# Fitting a minibinder to the SixA phosphatase

A histidine, flanked by an arginine and a glycine, marks the catalytic pocket of SixA, an enzyme that removes phosphate from phosphohistidine. Our target is the SixA of an unclassified Candidatus Omnitrophota bacterium, and the binder is a helical protein of 83 residues. All structures and binding effects here are computed, not measured.

Target sequence: MKLYLMRHGDAVGPHEDPDRSLSAQGKLDVGKIAQFLKRARVQASEIFHSDKKRAKETAILVKSLINLPAKLTQRDCLGPDDPIDMIFNELTDRQEDLLIVGHLPFLPRLISKLVVGEEDKHVISLGTGTVVAMYRDASRHWQIVWVVSPELA

Starting binder: MSRMEIIINRIEYLIDKLEKGENNITKSDYIDLAEDALDYAKKNPKFSKEEVDLIEKYYFEVSKYPEKYLEILLKLLKIFKSK

Computed backbone of the complex, before any changes:
Amino acid sequence: MKLYLMRHGDAVGPHEDPDRSLSAQGKLDVGKIAQFLKRARVQASEIFHSDKKRAKETAILVKSLINLPAKLTQRDCLGPDDPIDMIFNELTDRQEDLLIVGHLPFLPRLISKLVVGEEDKHVISLGTGTVVAMYRDASRHWQIVWVVSPELA
Amino acid sequence: MSRMEIIINRIEYLIDKLEKGENNITKSDYIDLAEDALDYAKKNPKFSKEEVDLIEKYYFEVSKYPEKYLEILLKLLKIFKSK
């Protein structure tokens, strides 16, 4: 099973938009990453995103730019500081490939738990717009396949 | 980990990066943290109205004044560790 974890693009401050939409730079970065994901032939049947506008906009842009026939699904359990347990347990038996658009520190905590079994090991640093590709094998072991930031895309 | 511990750890991480002069941290990292701290403080009765108002002020200041990042993070840390 293939899992893609993406941190939302850069967002404006509350002075510009109280809902903190993607900035101009955030949209450019998501565009660069989307082009990479298309070249890498990334597929997913569903895109989960948090209730934050910046995560939703990132998910919409990625889906549109790579013409991904994935269902967009907002999840209430993907906030920056939410417990990872619901998503971790769901991923244990999920068969369909998935993209999750989320936040720090949620995404690094989830990656740590998947790879090393503990969520507090600080195993990865993610800039805005960065994507982590992961794979769950037949033995249910998780591996990081690649990490790509917008400036490397 | 509790939500309080996660927020404290994020504040301490960002202070450490600022003091070491790390350049891999963006404005979104500071603004996102302050947003989460404000949301948590609003929902937690251990925070007084005065403290919530201060955290909200810091949230708007961190989005406008990058030169105040360290000052704001130290003030947030003091409030959060006092709980």

The histidine is the target's H8, with the basic R7, R20, K52 and R54 nearby. The binder's helix 2 faces this cluster, helix 1 lies against target D81 and P105, and helix 3 meets target P14 and H15. Each trial changes the parent, meaning the best binder so far.

## 1. What does I31→W do in helix 2?

It is predicted to impair binding. Isoleucine rests against the target's R20, while tryptophan lies against V12 and G13 instead. The large ring may not fit the space beside the arginine, and a new salt bridge from binder D39 to target K52 does not make up the difference.

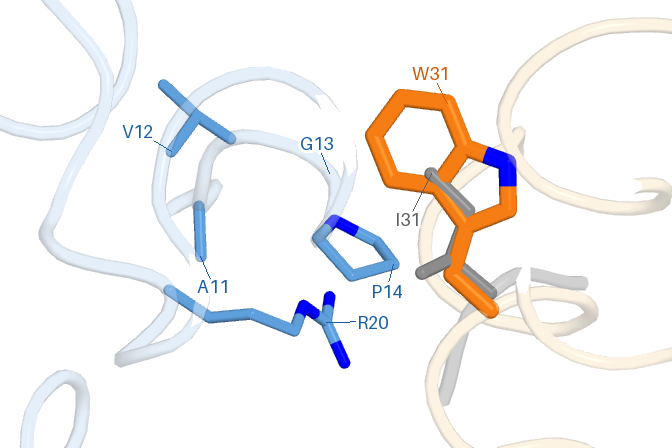
I31→W near target V12, G13 and R20, with the old side chain gray, the new one orange and target residues blue. Here and below, any dashes link polar atoms that lie close in one sampled model; the description keeps to bonds found in a majority of the models.

## 2. How does the binder take E35→T/S63→V?

The pair is predicted to impair binding severely. In the parent, E35 on helix 2 forms salt bridges with target R20, K52 and R54, and S63 on helix 3 touches target P14 and hydrogen-bonds to H15. The changes remove a charge and a hydroxyl, but the variant cannot be placed reliably, so its contacts are unknown.

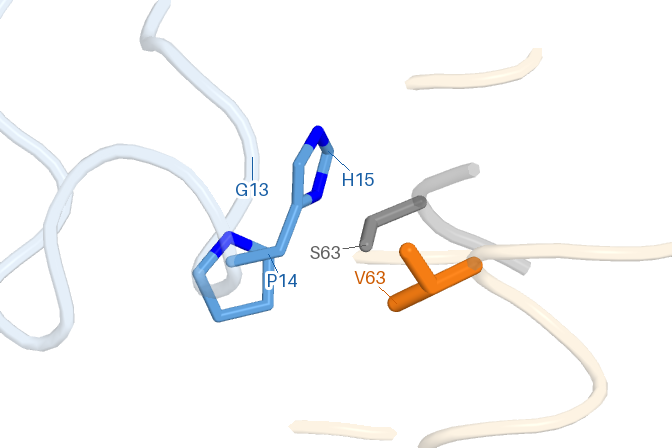
S63→V with target G13, P14 and H15.

## 3. What happens with Y59→N in helix 3?

Binding is predicted to be much impaired. Tyrosine lies against the target's P14, which asparagine only grazes. Aromatic rings make good partners for proline, and a small amide probably cannot supply that surface, even though binder I31 and S63 pick up contact with target G13.

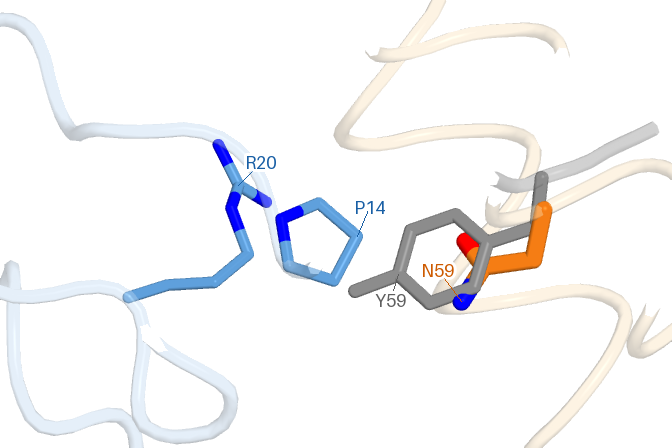
Y59→N with target P14 and R20.

## 4. How does S28→Y fare in helix 2?

This change is predicted to impair binding sharply. Serine hydrogen-bonds to target D10, whereas tyrosine merely brushes D10, A11 and R20. Binder I31 also loses target R20, and binder S63 its bond to H15, suggesting that the bulky ring pushes the interface out of place.

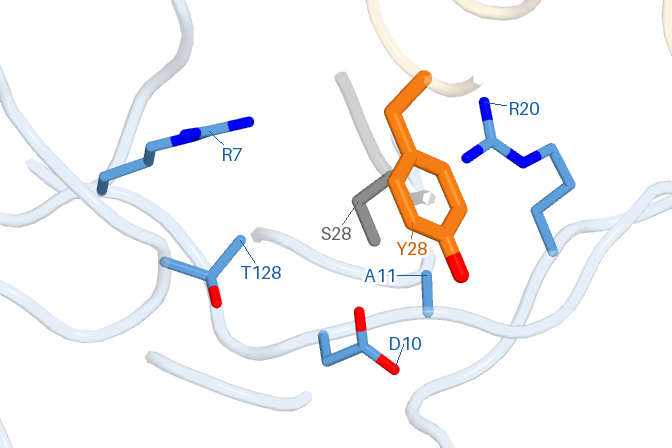
S28→Y with target D10, A11 and R20.

## 5. What about I31→T?

Predicted binding is essentially unchanged, so the parent stays. Threonine meets target R20 as isoleucine does. Binder S28 gains bonds around target D10 and A11, while binder I6 and D36 lose touch with D81. Set beside tryptophan, this suggests that a compact, branched shape matters more at position 31 than hydrophobicity.

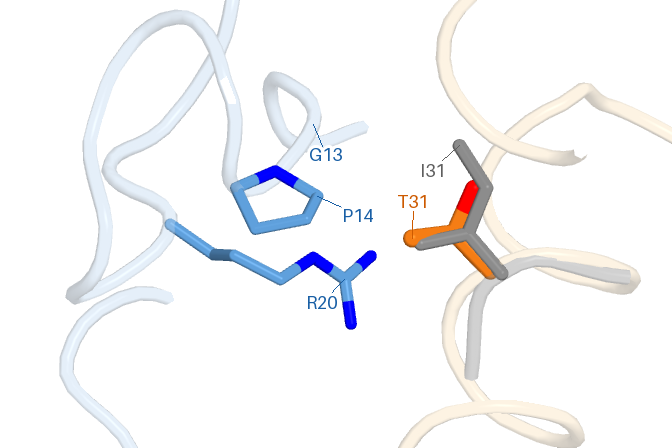
I31→T with target G13, P14 and R20.

## 6. Where does S28→N lead?

It is predicted to improve binding, and this design becomes the parent. Asparagine keeps the hydrogen bond to target D10, adds one to the backbone of A11, and nestles against D10 and T128. An amide can both donate and accept hydrogen bonds, and it seems to fill this polar spot without tyrosine's bulk. Binder D39 also pairs with target K52.

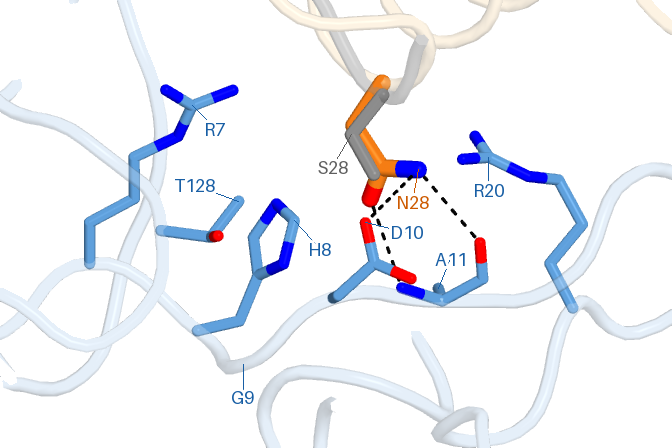
S28→N with target D10, A11 and T128.

## 7. What is the effect of E35→N?

The change is predicted to impair binding. Glutamate's salt bridges to target R20, K52 and R54 give way to faint contact with the arginines. With no second change involved, the likely lesson is that this basic cluster favors negative charge, reach or both.

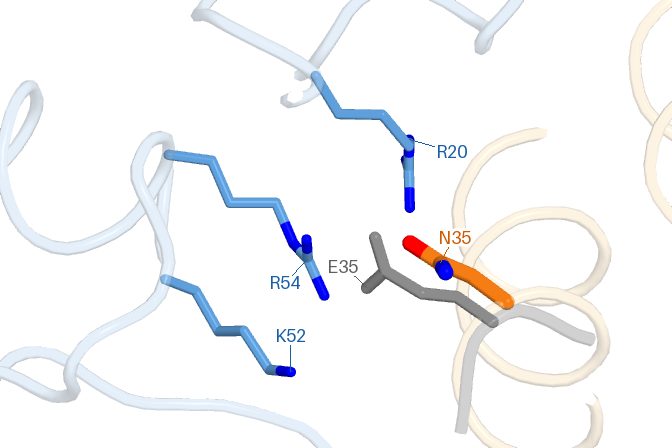
E35→N with target R20, K52 and R54.

## 8. What comes of D29→M/F60→Y?

Together they are predicted to impair binding. On helix 2, methionine gives up D29's salt bridge to target R7 and finds no lasting partner, and binder D32 loses R7 too. On helix 3, tyrosine keeps phenylalanine's contact with target P14 and adds H15. The lost charge pairing is the likelier cause, though the trial does not separate the changes.

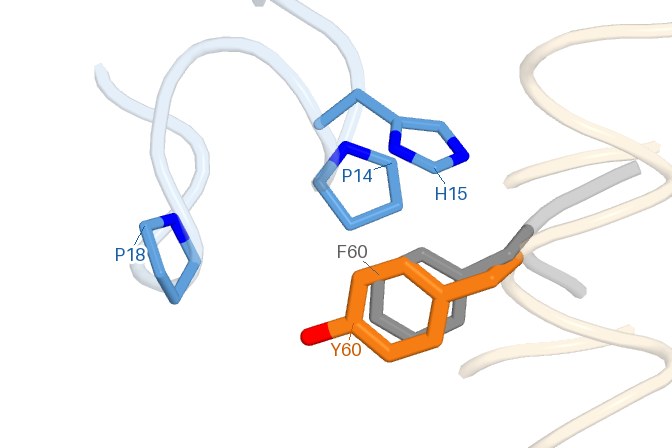
F60→Y with target P14, H15 and P18.

## 9. Does I6→V matter in helix 1?

It is predicted to leave binding about the same, and I6 is retained. Isoleucine touches target D81 and R109, and valine touches D81 and P105. Either branched hydrocarbon appears to serve here.

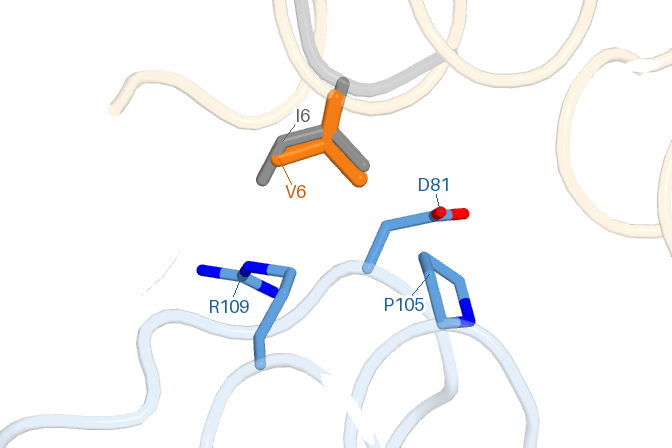
I6→V with target D81, P105 and R109.

## 10. And I6→T/S63→N?

This combination is predicted to impair binding. Threonine holds on to target D81 but loses R109. Asparagine lies against target G13 and P14 without serine's hydrogen bond to H15. Either the more polar helix 1 contact or the missing bond could be responsible.

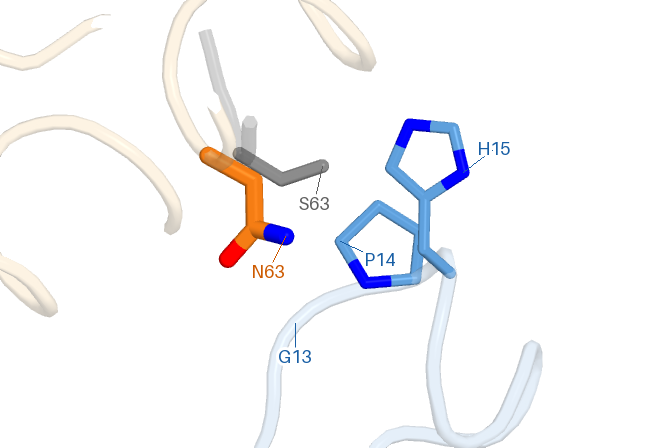
S63→N with target G13, P14 and H15.

## 11. How does helix 2 respond to N28→G/E35→T?

The changes are predicted to impair binding greatly. Glycine has no side chain to maintain the contacts with target D10, A11 and T128, and it tends to destabilize helices. Threonine hydrogen-bonds to target R20 but cannot reproduce glutamate's salt bridges. Binder K43 also ends up near the like-charged target K52. Both changes plausibly contribute.

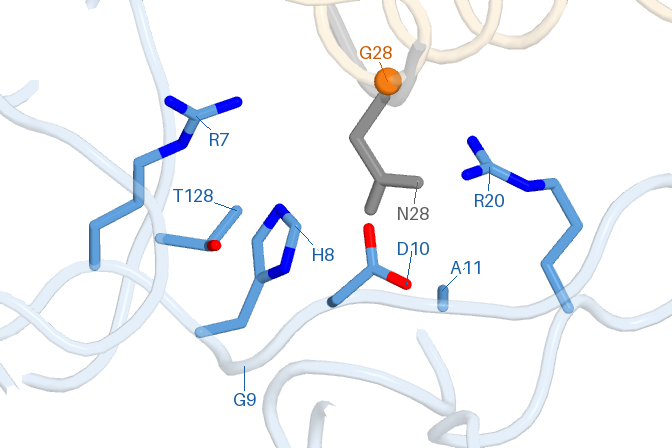
N28→G with target D10, A11 and T128.

## 12. What follows from R3→Y/F60→L?

They are predicted to impair binding. R3, on helix 1, touches target D81 and forms a salt bridge with D82, while tyrosine contacts P83 instead. Leucine at 60 still meets target P14, and binder E35 loses its bridge to K52. Removing a positive charge beside the aspartates may be costly, but it is not tested alone.

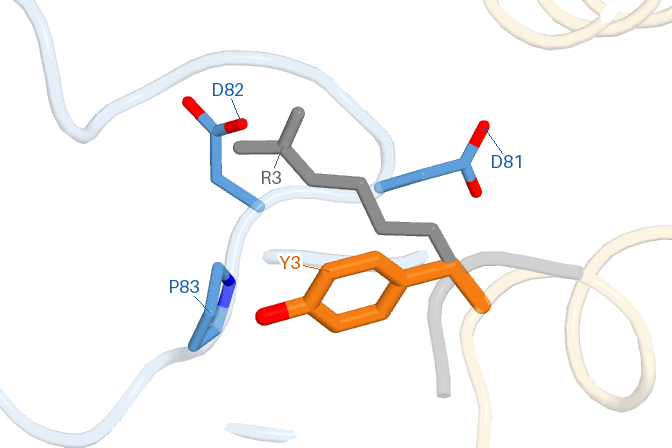
R3→Y with target D81, D82 and P83.

## 13. What do N24→F/D36→E bring?

The pair is predicted to improve binding, and both changes carry forward. In the binder's loop, N24 has no stable partner, while phenylalanine reaches target S125. On helix 2, the longer glutamate forms a salt bridge with target K52 as binder D39 loses its own. Like aspartate, it sits against target P80 and near the like-charged D81. The gain could come from either new contact.

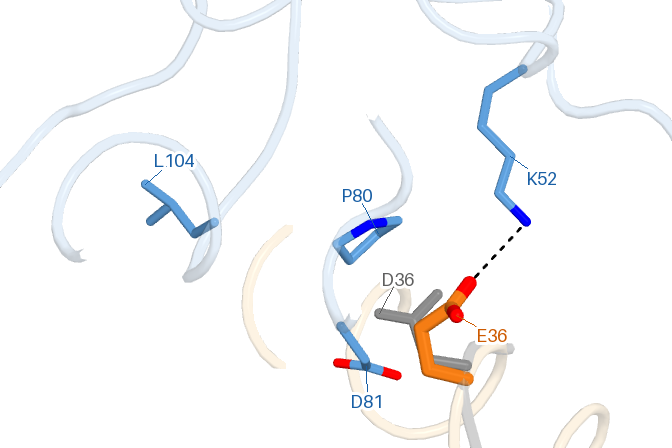
D36→E with target K52, P80 and D81.

## 14. How do N28→D/Y59→M play out?

They are predicted to impair binding substantially. Aspartate forms salt bridges with target R7 and R20 but abandons asparagine's contacts with D10, A11 and T128. Its side chain cannot donate a hydrogen bond and may be repelled by D10. Methionine still touches target P14, though without an aromatic face. Whichever matters more, added salt bridges do not guarantee a better prediction.

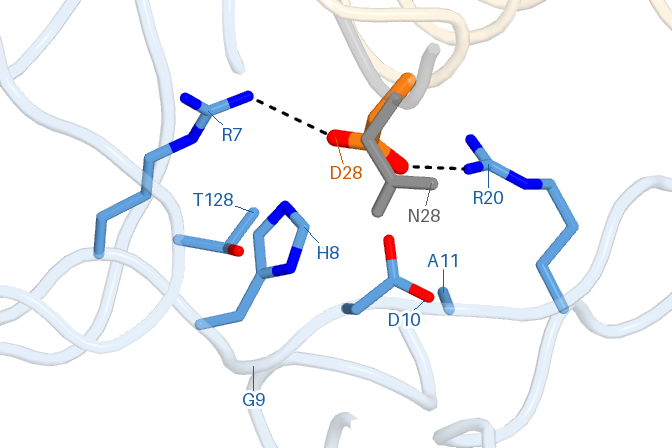
N28→D with target R7, D10 and R20.

## 15. What is the result of Y13→T/F24→L?

Binding is predicted to be strongly impaired. Y13, on helix 1, only skims target H122, and F24 rests on target S125. Neither smaller replacement keeps a lasting contact, and binder R3 loses a salt bridge to target D81. These modest contacts hardly explain so large a drop, so the rings may also support the binder's own shape.

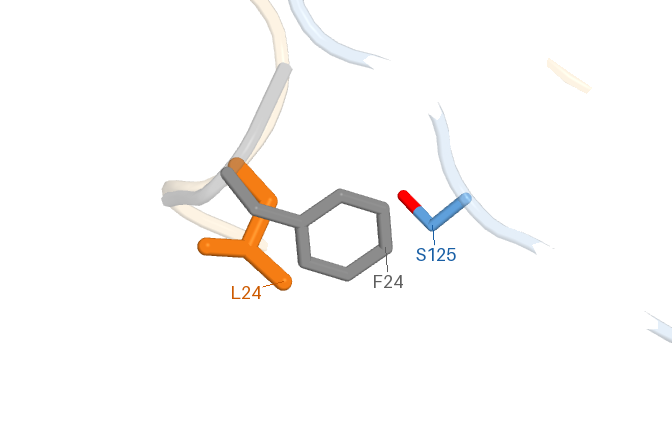
F24→L with target S125.

## 16. What happens with R10→G/F60→T?

Little change in binding is predicted, and the parent stands. R10, on helix 1, touches target L104, and F60 touches target P14 and H15. Glycine and threonine let go of these partners, which suggests that neither contact is essential in this parent.

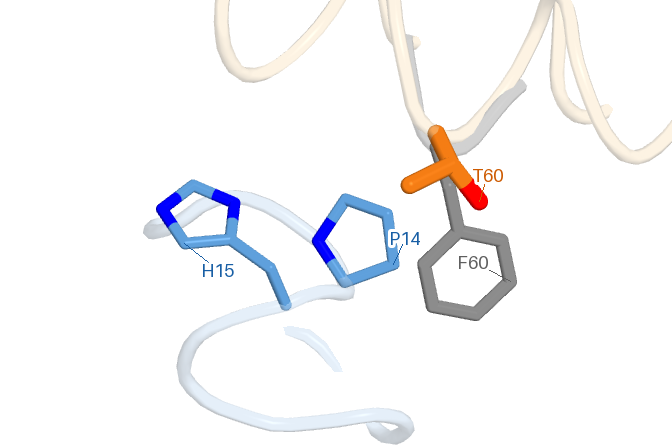
F60→T with target P14 and H15.

## 17. And with R10→Q/F60→Y?

Predicted binding stays about level, so neither change is adopted here. Glutamine meets target P105 in place of L104, and tyrosine covers P14 and H15 as phenylalanine does. This tolerance for tyrosine strengthens the suspicion that D29→M caused the drop in trial 8, although the parents differ.

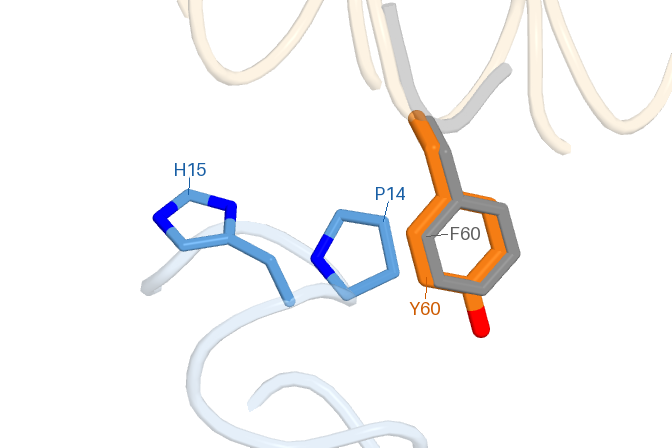
F60→Y with target P14 and H15.

## 18. What does R10→Q/E36→T do?

It is predicted to improve binding, and both changes are kept. Glutamine again moves from target L104 to P105. Threonine gives up the salt bridge to target K52 but stays against P80 and D81, without placing a negative charge beside that aspartate. Binder R3 gains a bridge to target D82, and binder N9 a hydrogen bond to H122. Since R10→Q made little difference alongside F60→Y, relief of repulsion at 36 is a plausible explanation, though it is not isolated.

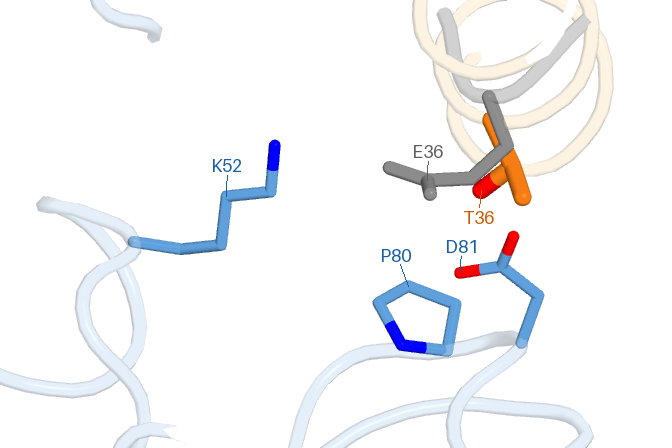
E36→T with target K52, P80 and D81.

## The resulting binder

The best design comes from trial 18 and differs from the start by R10→Q/N24→F/S28→N/D36→T. It is predicted to bind far better than the starting binder, and its interface is modelled with confidence.

Final binder: MSRMEIIINQIEYLIDKLEKGENFITKNDYIDLAETALDYAKKNPKFSKEEVDLIEKYYFEVSKYPEKYLEILLKLLKIFKSK

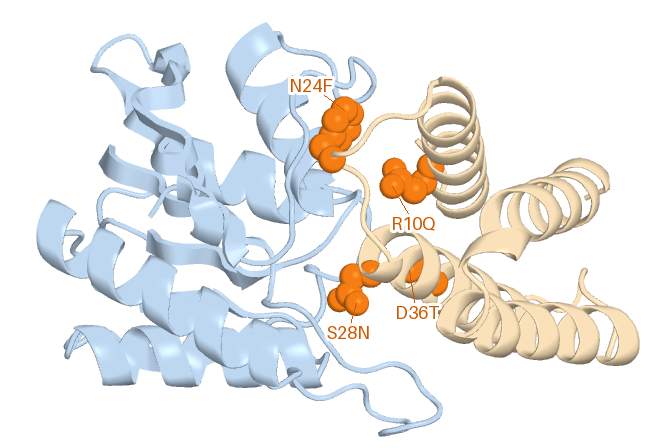
The final complex, with the target pale blue, the binder pale orange and side chains that differ from the start as orange spheres.

## What this target wants

The predictions favor an acidic helix 2 facing the target's basic pocket. Binder D29 pairs with R7, E35 with R20, K52 and R54, and D39 with K52. Binder D32, never varied, bridges R7, R20 and R54 and hydrogen-bonds to H8. Of these, E35 has the clearest support.

Near the target's own acids, the preference shifts. The favored binder has asparagine at 28 beside D10, neutral threonine at 36 beside D81, and arginine at 3 for D81 and D82.

Around the rim, the predictions favor tyrosine at binder position 59 against target P14, with more tentative support for aromatic rings at 13 and 24 and serine at 63. Compact, branched side chains suit 6 and 31, while 10 and 60 appear tolerant.

They argue against bulky rings at 28 and 31, stripping the charge from 35, and shrinking 59 to a small polar residue. With less certainty, they also discourage placing a binder acid next to target D10 or D81, even when it gains a salt bridge.